# Changes to a minibinder against an ArsR family regulator

The target was an ArsR family transcriptional regulator from Betaproteobacteria.

Target sequence: MSEANLSTSSTAEASYEPWVSPDQAEVHFILERASRYFSLLAEPARLRILQAVCDKECSVQEIVGQTSLPQPNVSRHLSLLFNAGVLSRRRDGTFVFYKVSDPLVTQLCRTVCVHLATSALAKPSVV

Starting binder sequence: PSTRDRALSIAEEMIEEFPEYFKGFKVSSLYNEFDEDDLLIFLQEDYLALAKNKKNAPKARAFMKRKAEEVKNEDPELYKELMAAIKAS

Every structure and binding outcome here came from computation, and nothing was measured.

## I41L and K55G

The variant with I41L and K55G seemed to have far lower predicted affinity than the starting design, the initial reference. I41, in the binder's second helix, had rested against the target's strand residues R89 and V96, while K55, in a loop, had no stable partner. The variant could not be placed reliably on the target. Leucine's different branching may have fitted poorly, but glycine's added flexibility could also have contributed.

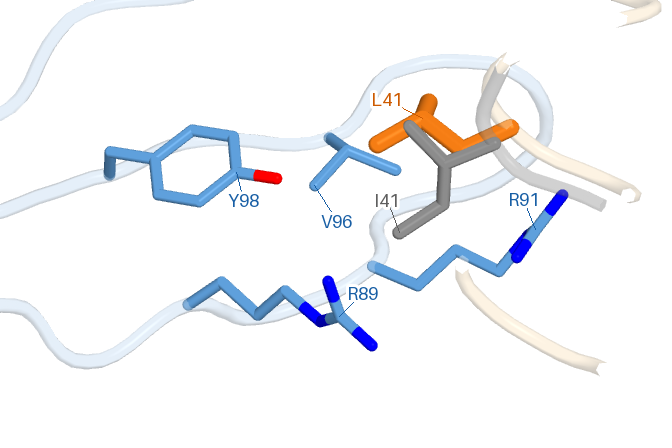
I41L near target R89, R91, V96 and Y98, with the old side chain gray, the new one orange and target residues blue. Dashes in these pictures mark polar contacts in a single prediction; some don't hold up in repeat predictions, and the text doesn't count them.

## F22L and A49F

Compared with the reference, the binder carrying F22L and A49F showed a loss of predicted affinity. Leucine at loop position 22 still met target P72. In the second helix, A49 had only grazed target Q71, whereas phenylalanine lay against Q71 and P72. Meanwhile, binder F25 left P72 and E33 lost its salt bridge to target R76, so the added bulk may have displaced useful contacts.

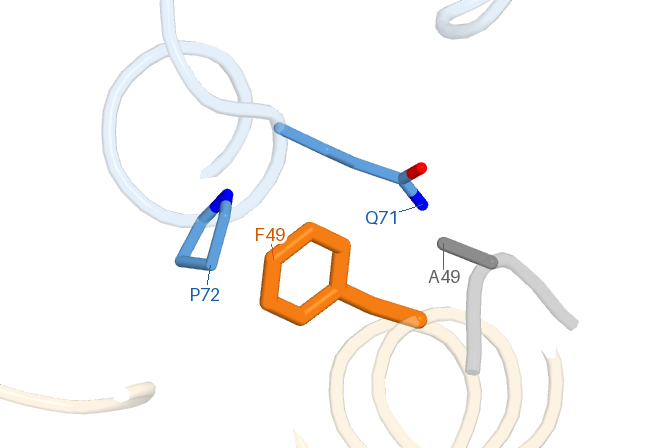
A49F beside target Q71 and P72.

## Q44M

Q44M strengthened modelled binding. Glutamine, in the second helix, had hardly reached target R91 and T94, but methionine settled against R91. Its flexible, nonpolar side chain plausibly suited the hydrocarbon stretch of arginine. Although binder D37 lost its salt bridge to R91, this variant became the reference.

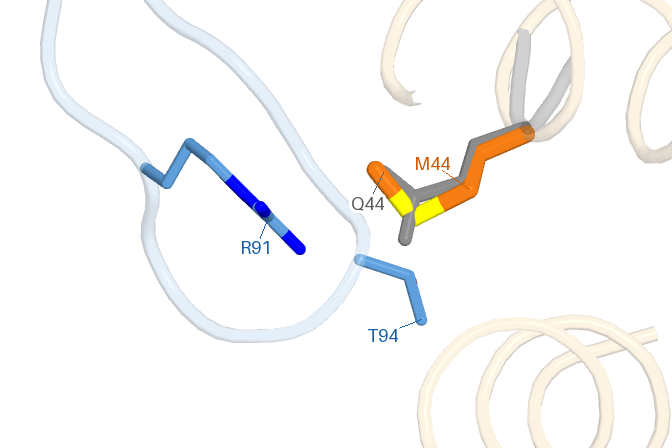
Q44M beside target R91 and T94.

## D37E and A49S

D37E with A49S was expected to leave affinity about the same. The longer glutamate, early in the second helix, formed a salt bridge with target R89, which aspartate had only brushed. Serine 49 stayed as marginal to target Q71 as alanine had been. The new charge pair brought no evident net benefit, and neither change was kept.

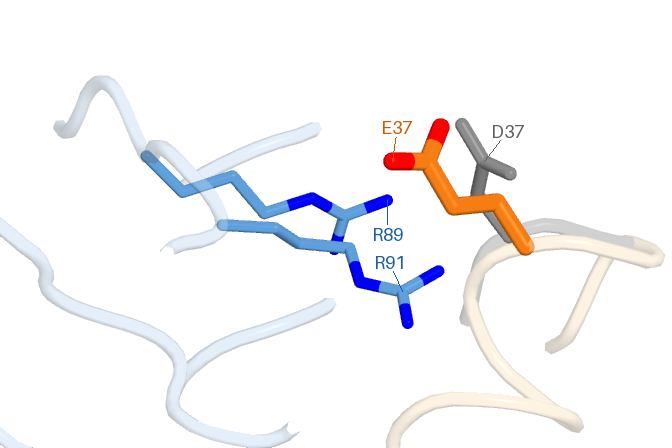
D37E near target R89 and R91.

## F34I

The F34I variant had much lower predicted affinity than the reference. The phenylalanine, in the loop before the second helix, had leaned on target R76, while isoleucine found no lasting contact. Binder S29 and E33 also lost their polar bonds to R76. A flat ring probably covered the arginine and supported this loop better than a shorter, branched side chain could.

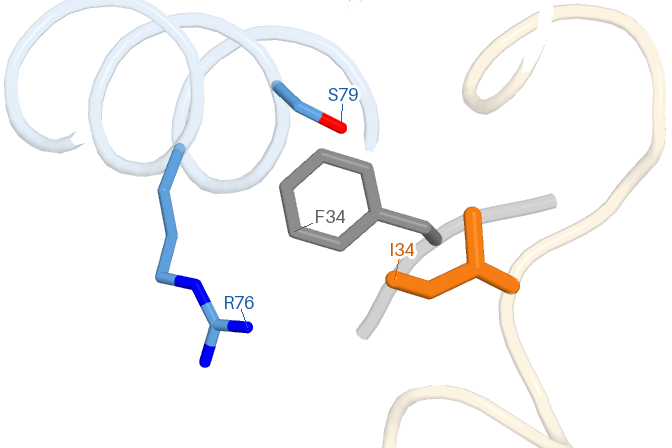
F34I near target R76 and S79.

## F22Y and K52I

Relative to the reference, F22Y with K52I brought a drop in computed affinity. Tyrosine kept the loop's contact with target P72. K52, in the second helix, had hydrogen-bonded to target Q61, but isoleucine has no side-chain donor and made no persistent contact. That lost bond was a plausible cause, though the tyrosine's hydroxyl could not be ruled out.

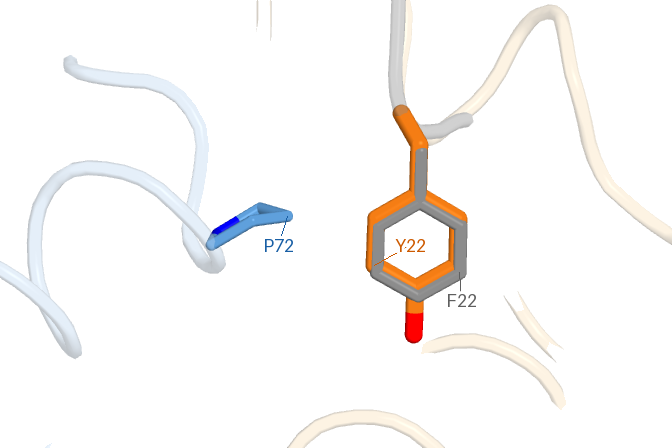
F22Y beside target P72.

## D35N and I41M

D35N and I41M together weakened predicted binding. Loop residue 35 went from skimming target N83 and R89 to hydrogen-bonding with N83, and methionine retained isoleucine's contacts with target R89 and V96. Binder D38, however, lost its hydrogen bond to target S79. Removing a negative charge near R89 or making position 41 more flexible might each have carried a cost.

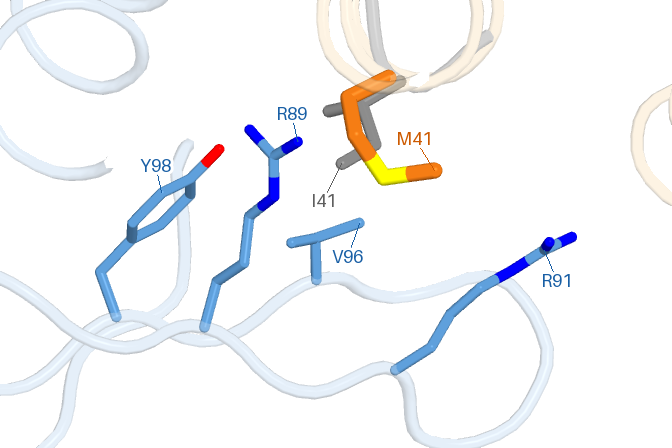
I41M near target R89, R91, V96 and Y98.

## E45P

E45P was expected to lower affinity sharply. E45 had touched target V60 and hydrogen-bonded to the backbone of target V96, while its own backbone bonded to target Q71. Proline kept the V60 and Q71 contacts but lost the V96 bond, and binder M44 came away from target R91. Proline lacks both a polar tip and a backbone NH, so it probably also strained the second helix.

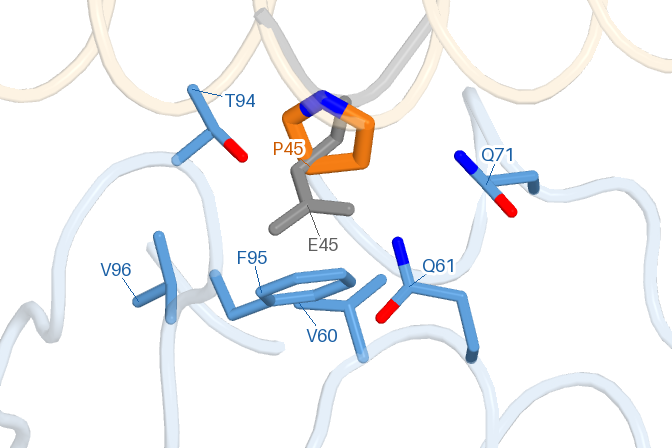
E45P among target V60, Q61, Q71, T94, F95 and V96.

## A84L

The A84L variant appeared to match the reference in predicted affinity. Alanine, in the fourth helix, had lain just within reach of target T94, and leucine only skimmed R91 and T94. The extra nonpolar surface apparently found little to cover, and the change was not kept.

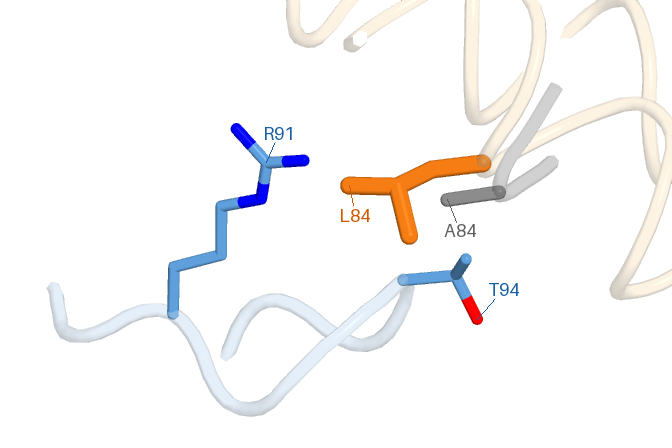
A84L near target R91 and T94.

## F25Y and I41F

Against the reference, the binder with F25Y and I41F showed a large loss of modelled affinity. Loop residue 25 moved from target P72 and R76 to P70 and N73, and phenylalanine 41 reached target R91 as well as R89 and V96. The binder shifted on the target, breaking the polar bonds from its S29 and E33 to R76. Either larger side chain could have driven the shift.

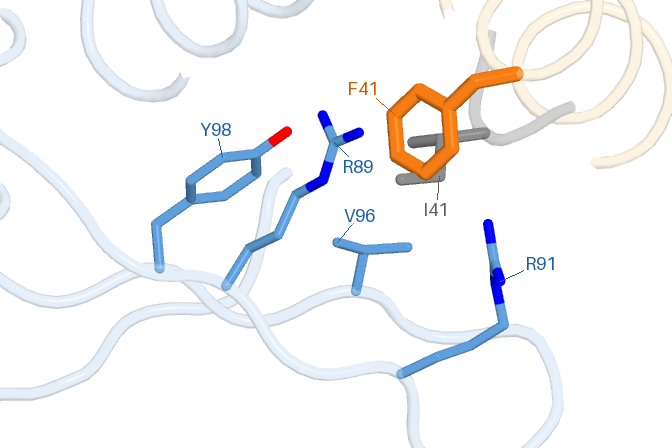
I41F near target R89, R91, V96 and Y98.

## F25Y and I41A

F25Y with I41A greatly weakened predicted binding. No dependable placement emerged to compare with the old contacts, F25 against target P72 and R76, and I41 against target R89 and V96. Alanine may have left a gap over the strands. Still, both I41F and I41A came with F25Y, so the tyrosine might have accounted for both losses.

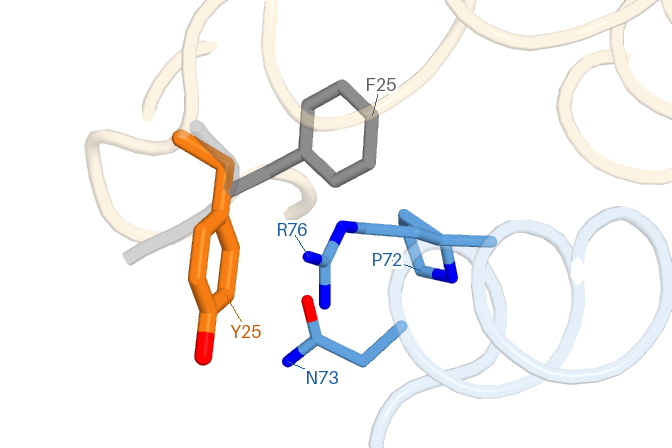
F25Y near target P72, N73 and R76, with the variant laid onto the earlier design's pose.

## D38E

D38E was expected to reduce affinity markedly. Like aspartate at this second-helix position, glutamate hydrogen-bonded to target S79 and N83 and formed a salt bridge with R89. It also pressed against S79, and binder S29 lost its hydrogen bond to target R76. These small differences did not explain so large a loss, although the longer side chain may have been cramped.

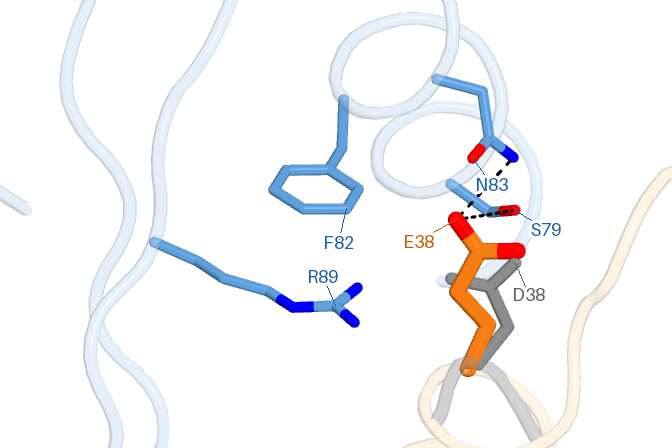
D38E among target S79, F82, N83 and R89.

## E33F

The E33F variant had far lower computed affinity than the reference. E33, in the loop, had formed a salt bridge with target R76 and rested against L80. With phenylalanine, the model gave no trustworthy complex. Trading an acid for a bulky ring removed the charge pairing and may also have disturbed the loop.

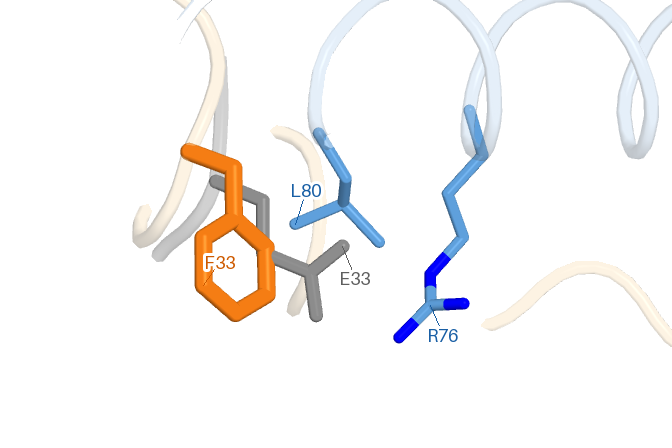
E33F near target R76 and L80.

## Y31P and A49S

Compared with the reference, the binder carrying Y31P and A49S gained predicted affinity. Y31 had made no consistent contact, whereas proline lay against target L80, and serine 49 now fitted closely against target Q71. Binder F25 reached target N73 and F34 reached S79, while S29 and E33 lost their side-chain bonds to R76, showing that the salt bridge was dispensable here.

Proline may have fixed the loop in a shape suited to the target helix. A49S had brought no gain alongside D37E, which pointed toward Y31P without isolating it. Both changes entered the reference.

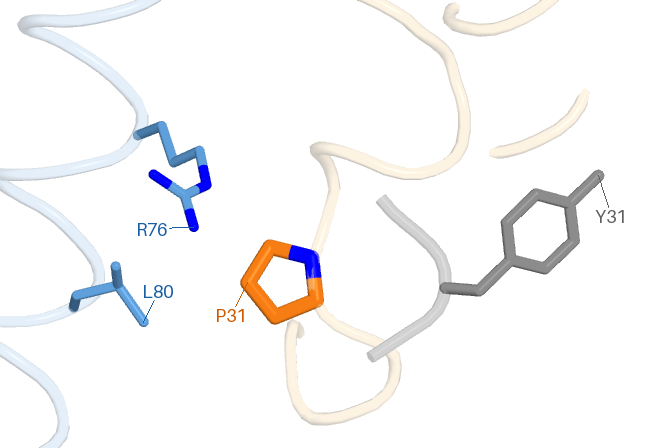
Y31P near target R76 and L80, with the old binder laid onto the new pose.

## E45R and A84I

E45R with A84I severely weakened modelled binding. Glutamate 45 had rested on target V60. Arginine lost that contact and bonded to the backbone of target T94, while its own backbone bonded to Q71. Binder S49 also left Q71. Isoleucine 84, like alanine, stayed at the fringe near T94. Since A84L had been tolerated, the long, positive arginine was the likelier cause.

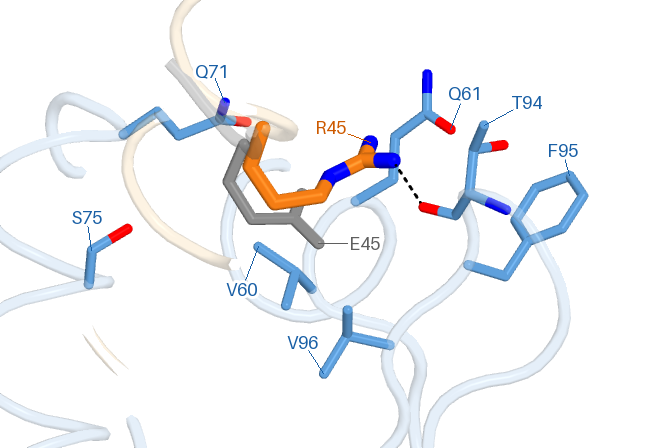
E45R among target V60, Q61, Q71, S75, T94, F95 and V96.

## D46F

D46F was expected to cut affinity steeply. Aspartate, in the second helix, had sat against target P72, and the variant yielded no reliable bound arrangement. There was probably too little room for a ring so close to the target helix.

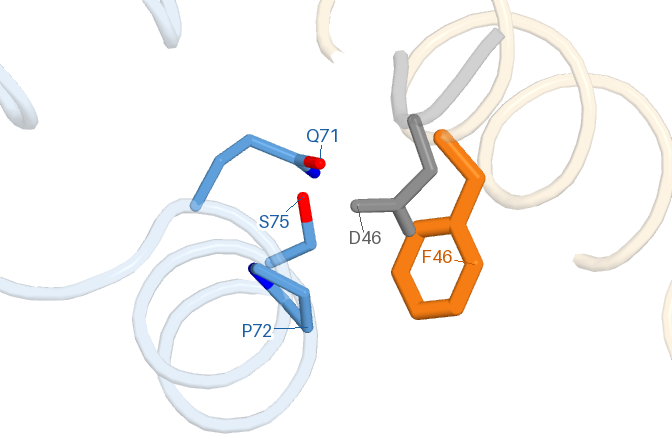
D46F near target Q71, P72 and S75.

## D46S

The D46S variant had higher predicted affinity than the reference. Serine exchanged aspartate's contact with target P72 for a hydrogen bond to Q71. Binder Y21 also bonded to Q71, while F42 and E45 engaged target S75. A small, neutral hydroxyl seemed to suit this tight spot, perhaps by avoiding a partly buried charge. This variant became the reference.

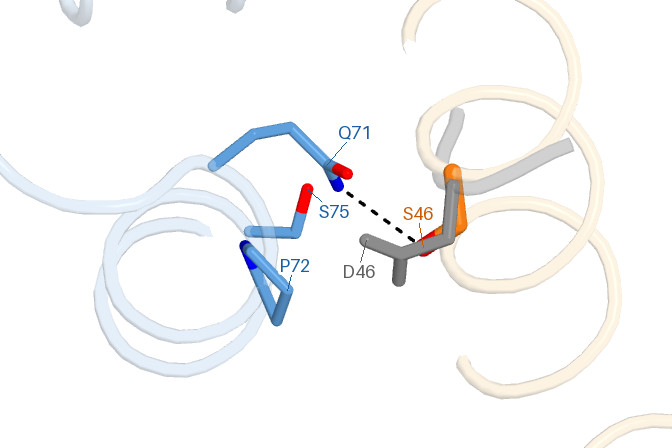
D46S near target Q71, P72 and S75.

## A84R

Relative to the reference, A84R left computed affinity essentially unchanged. The alanine's backbone had hydrogen-bonded to target T94, whereas arginine only brushed it, and binder M44 lost contact with target R91. Like A84L, this suggested a tolerant edge position, and alanine was retained.

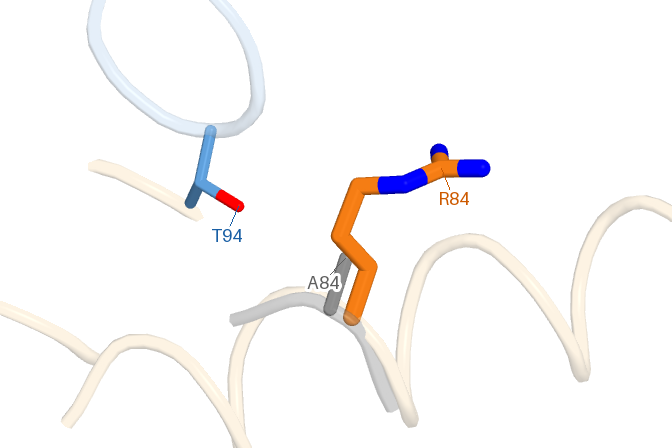
A84R beside target T94.

## The resulting design

The best design carried Y31P, Q44M, D46S and A49S. Its predicted binding was far stronger than the starting design's, and its interface was modelled with confidence.

Final binder sequence: PSTRDRALSIAEEMIEEFPEYFKGFKVSSLPNEFDEDDLLIFLMESYLSLAKNKKNAPKARAFMKRKAEEVKNEDPELYKELMAAIKAS

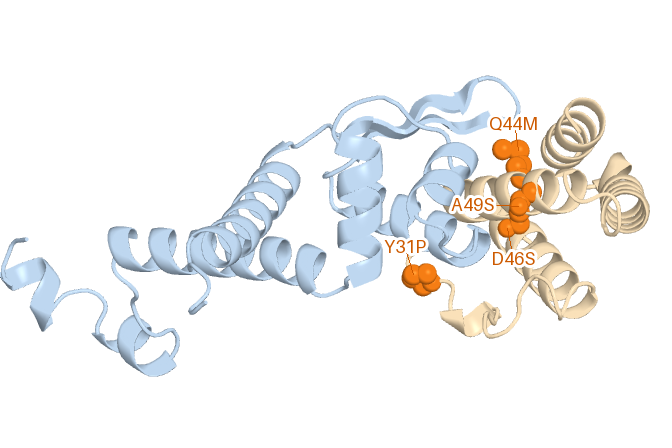
The whole final complex, with the target pale blue, the binder pale orange and side chains that differ from the start as orange spheres.

## What the predictions favored

Along the target helix, the predictions favored a loop rich in rings: binder Y21, F22 and F25 around P72, and P31 and F34 over R76 and L80. The aromatic at 34 mattered, since isoleucine could not replace it.

The binder's second helix supplied most of the remaining interface. The preferred side chains were a short acid at 38 for target N83 and R89, a flexible nonpolar methionine at 44 for R91 and T94, and glutamate at 45 for S75 and Y98. Small polar residues at 46 and 49 suited target Q71, and K52 offered a donor to Q61. Binder F42 covered target P72 and S75, and L48 covered T94 and F95, though neither was varied. Every variant replacing I41, over target R89 and V96, fared worse, but each carried a second change.

The fourth helix added a salt bridge from E81 to target R91 and contacts from A88 to T94 and F95, while enlarging position 84 gained nothing. The predictions argued against bulky rings at 33 and 46, a longer acid at 38, and proline or probably arginine at 45. Overall, they favored close fit over simply adding bulk or salt bridges.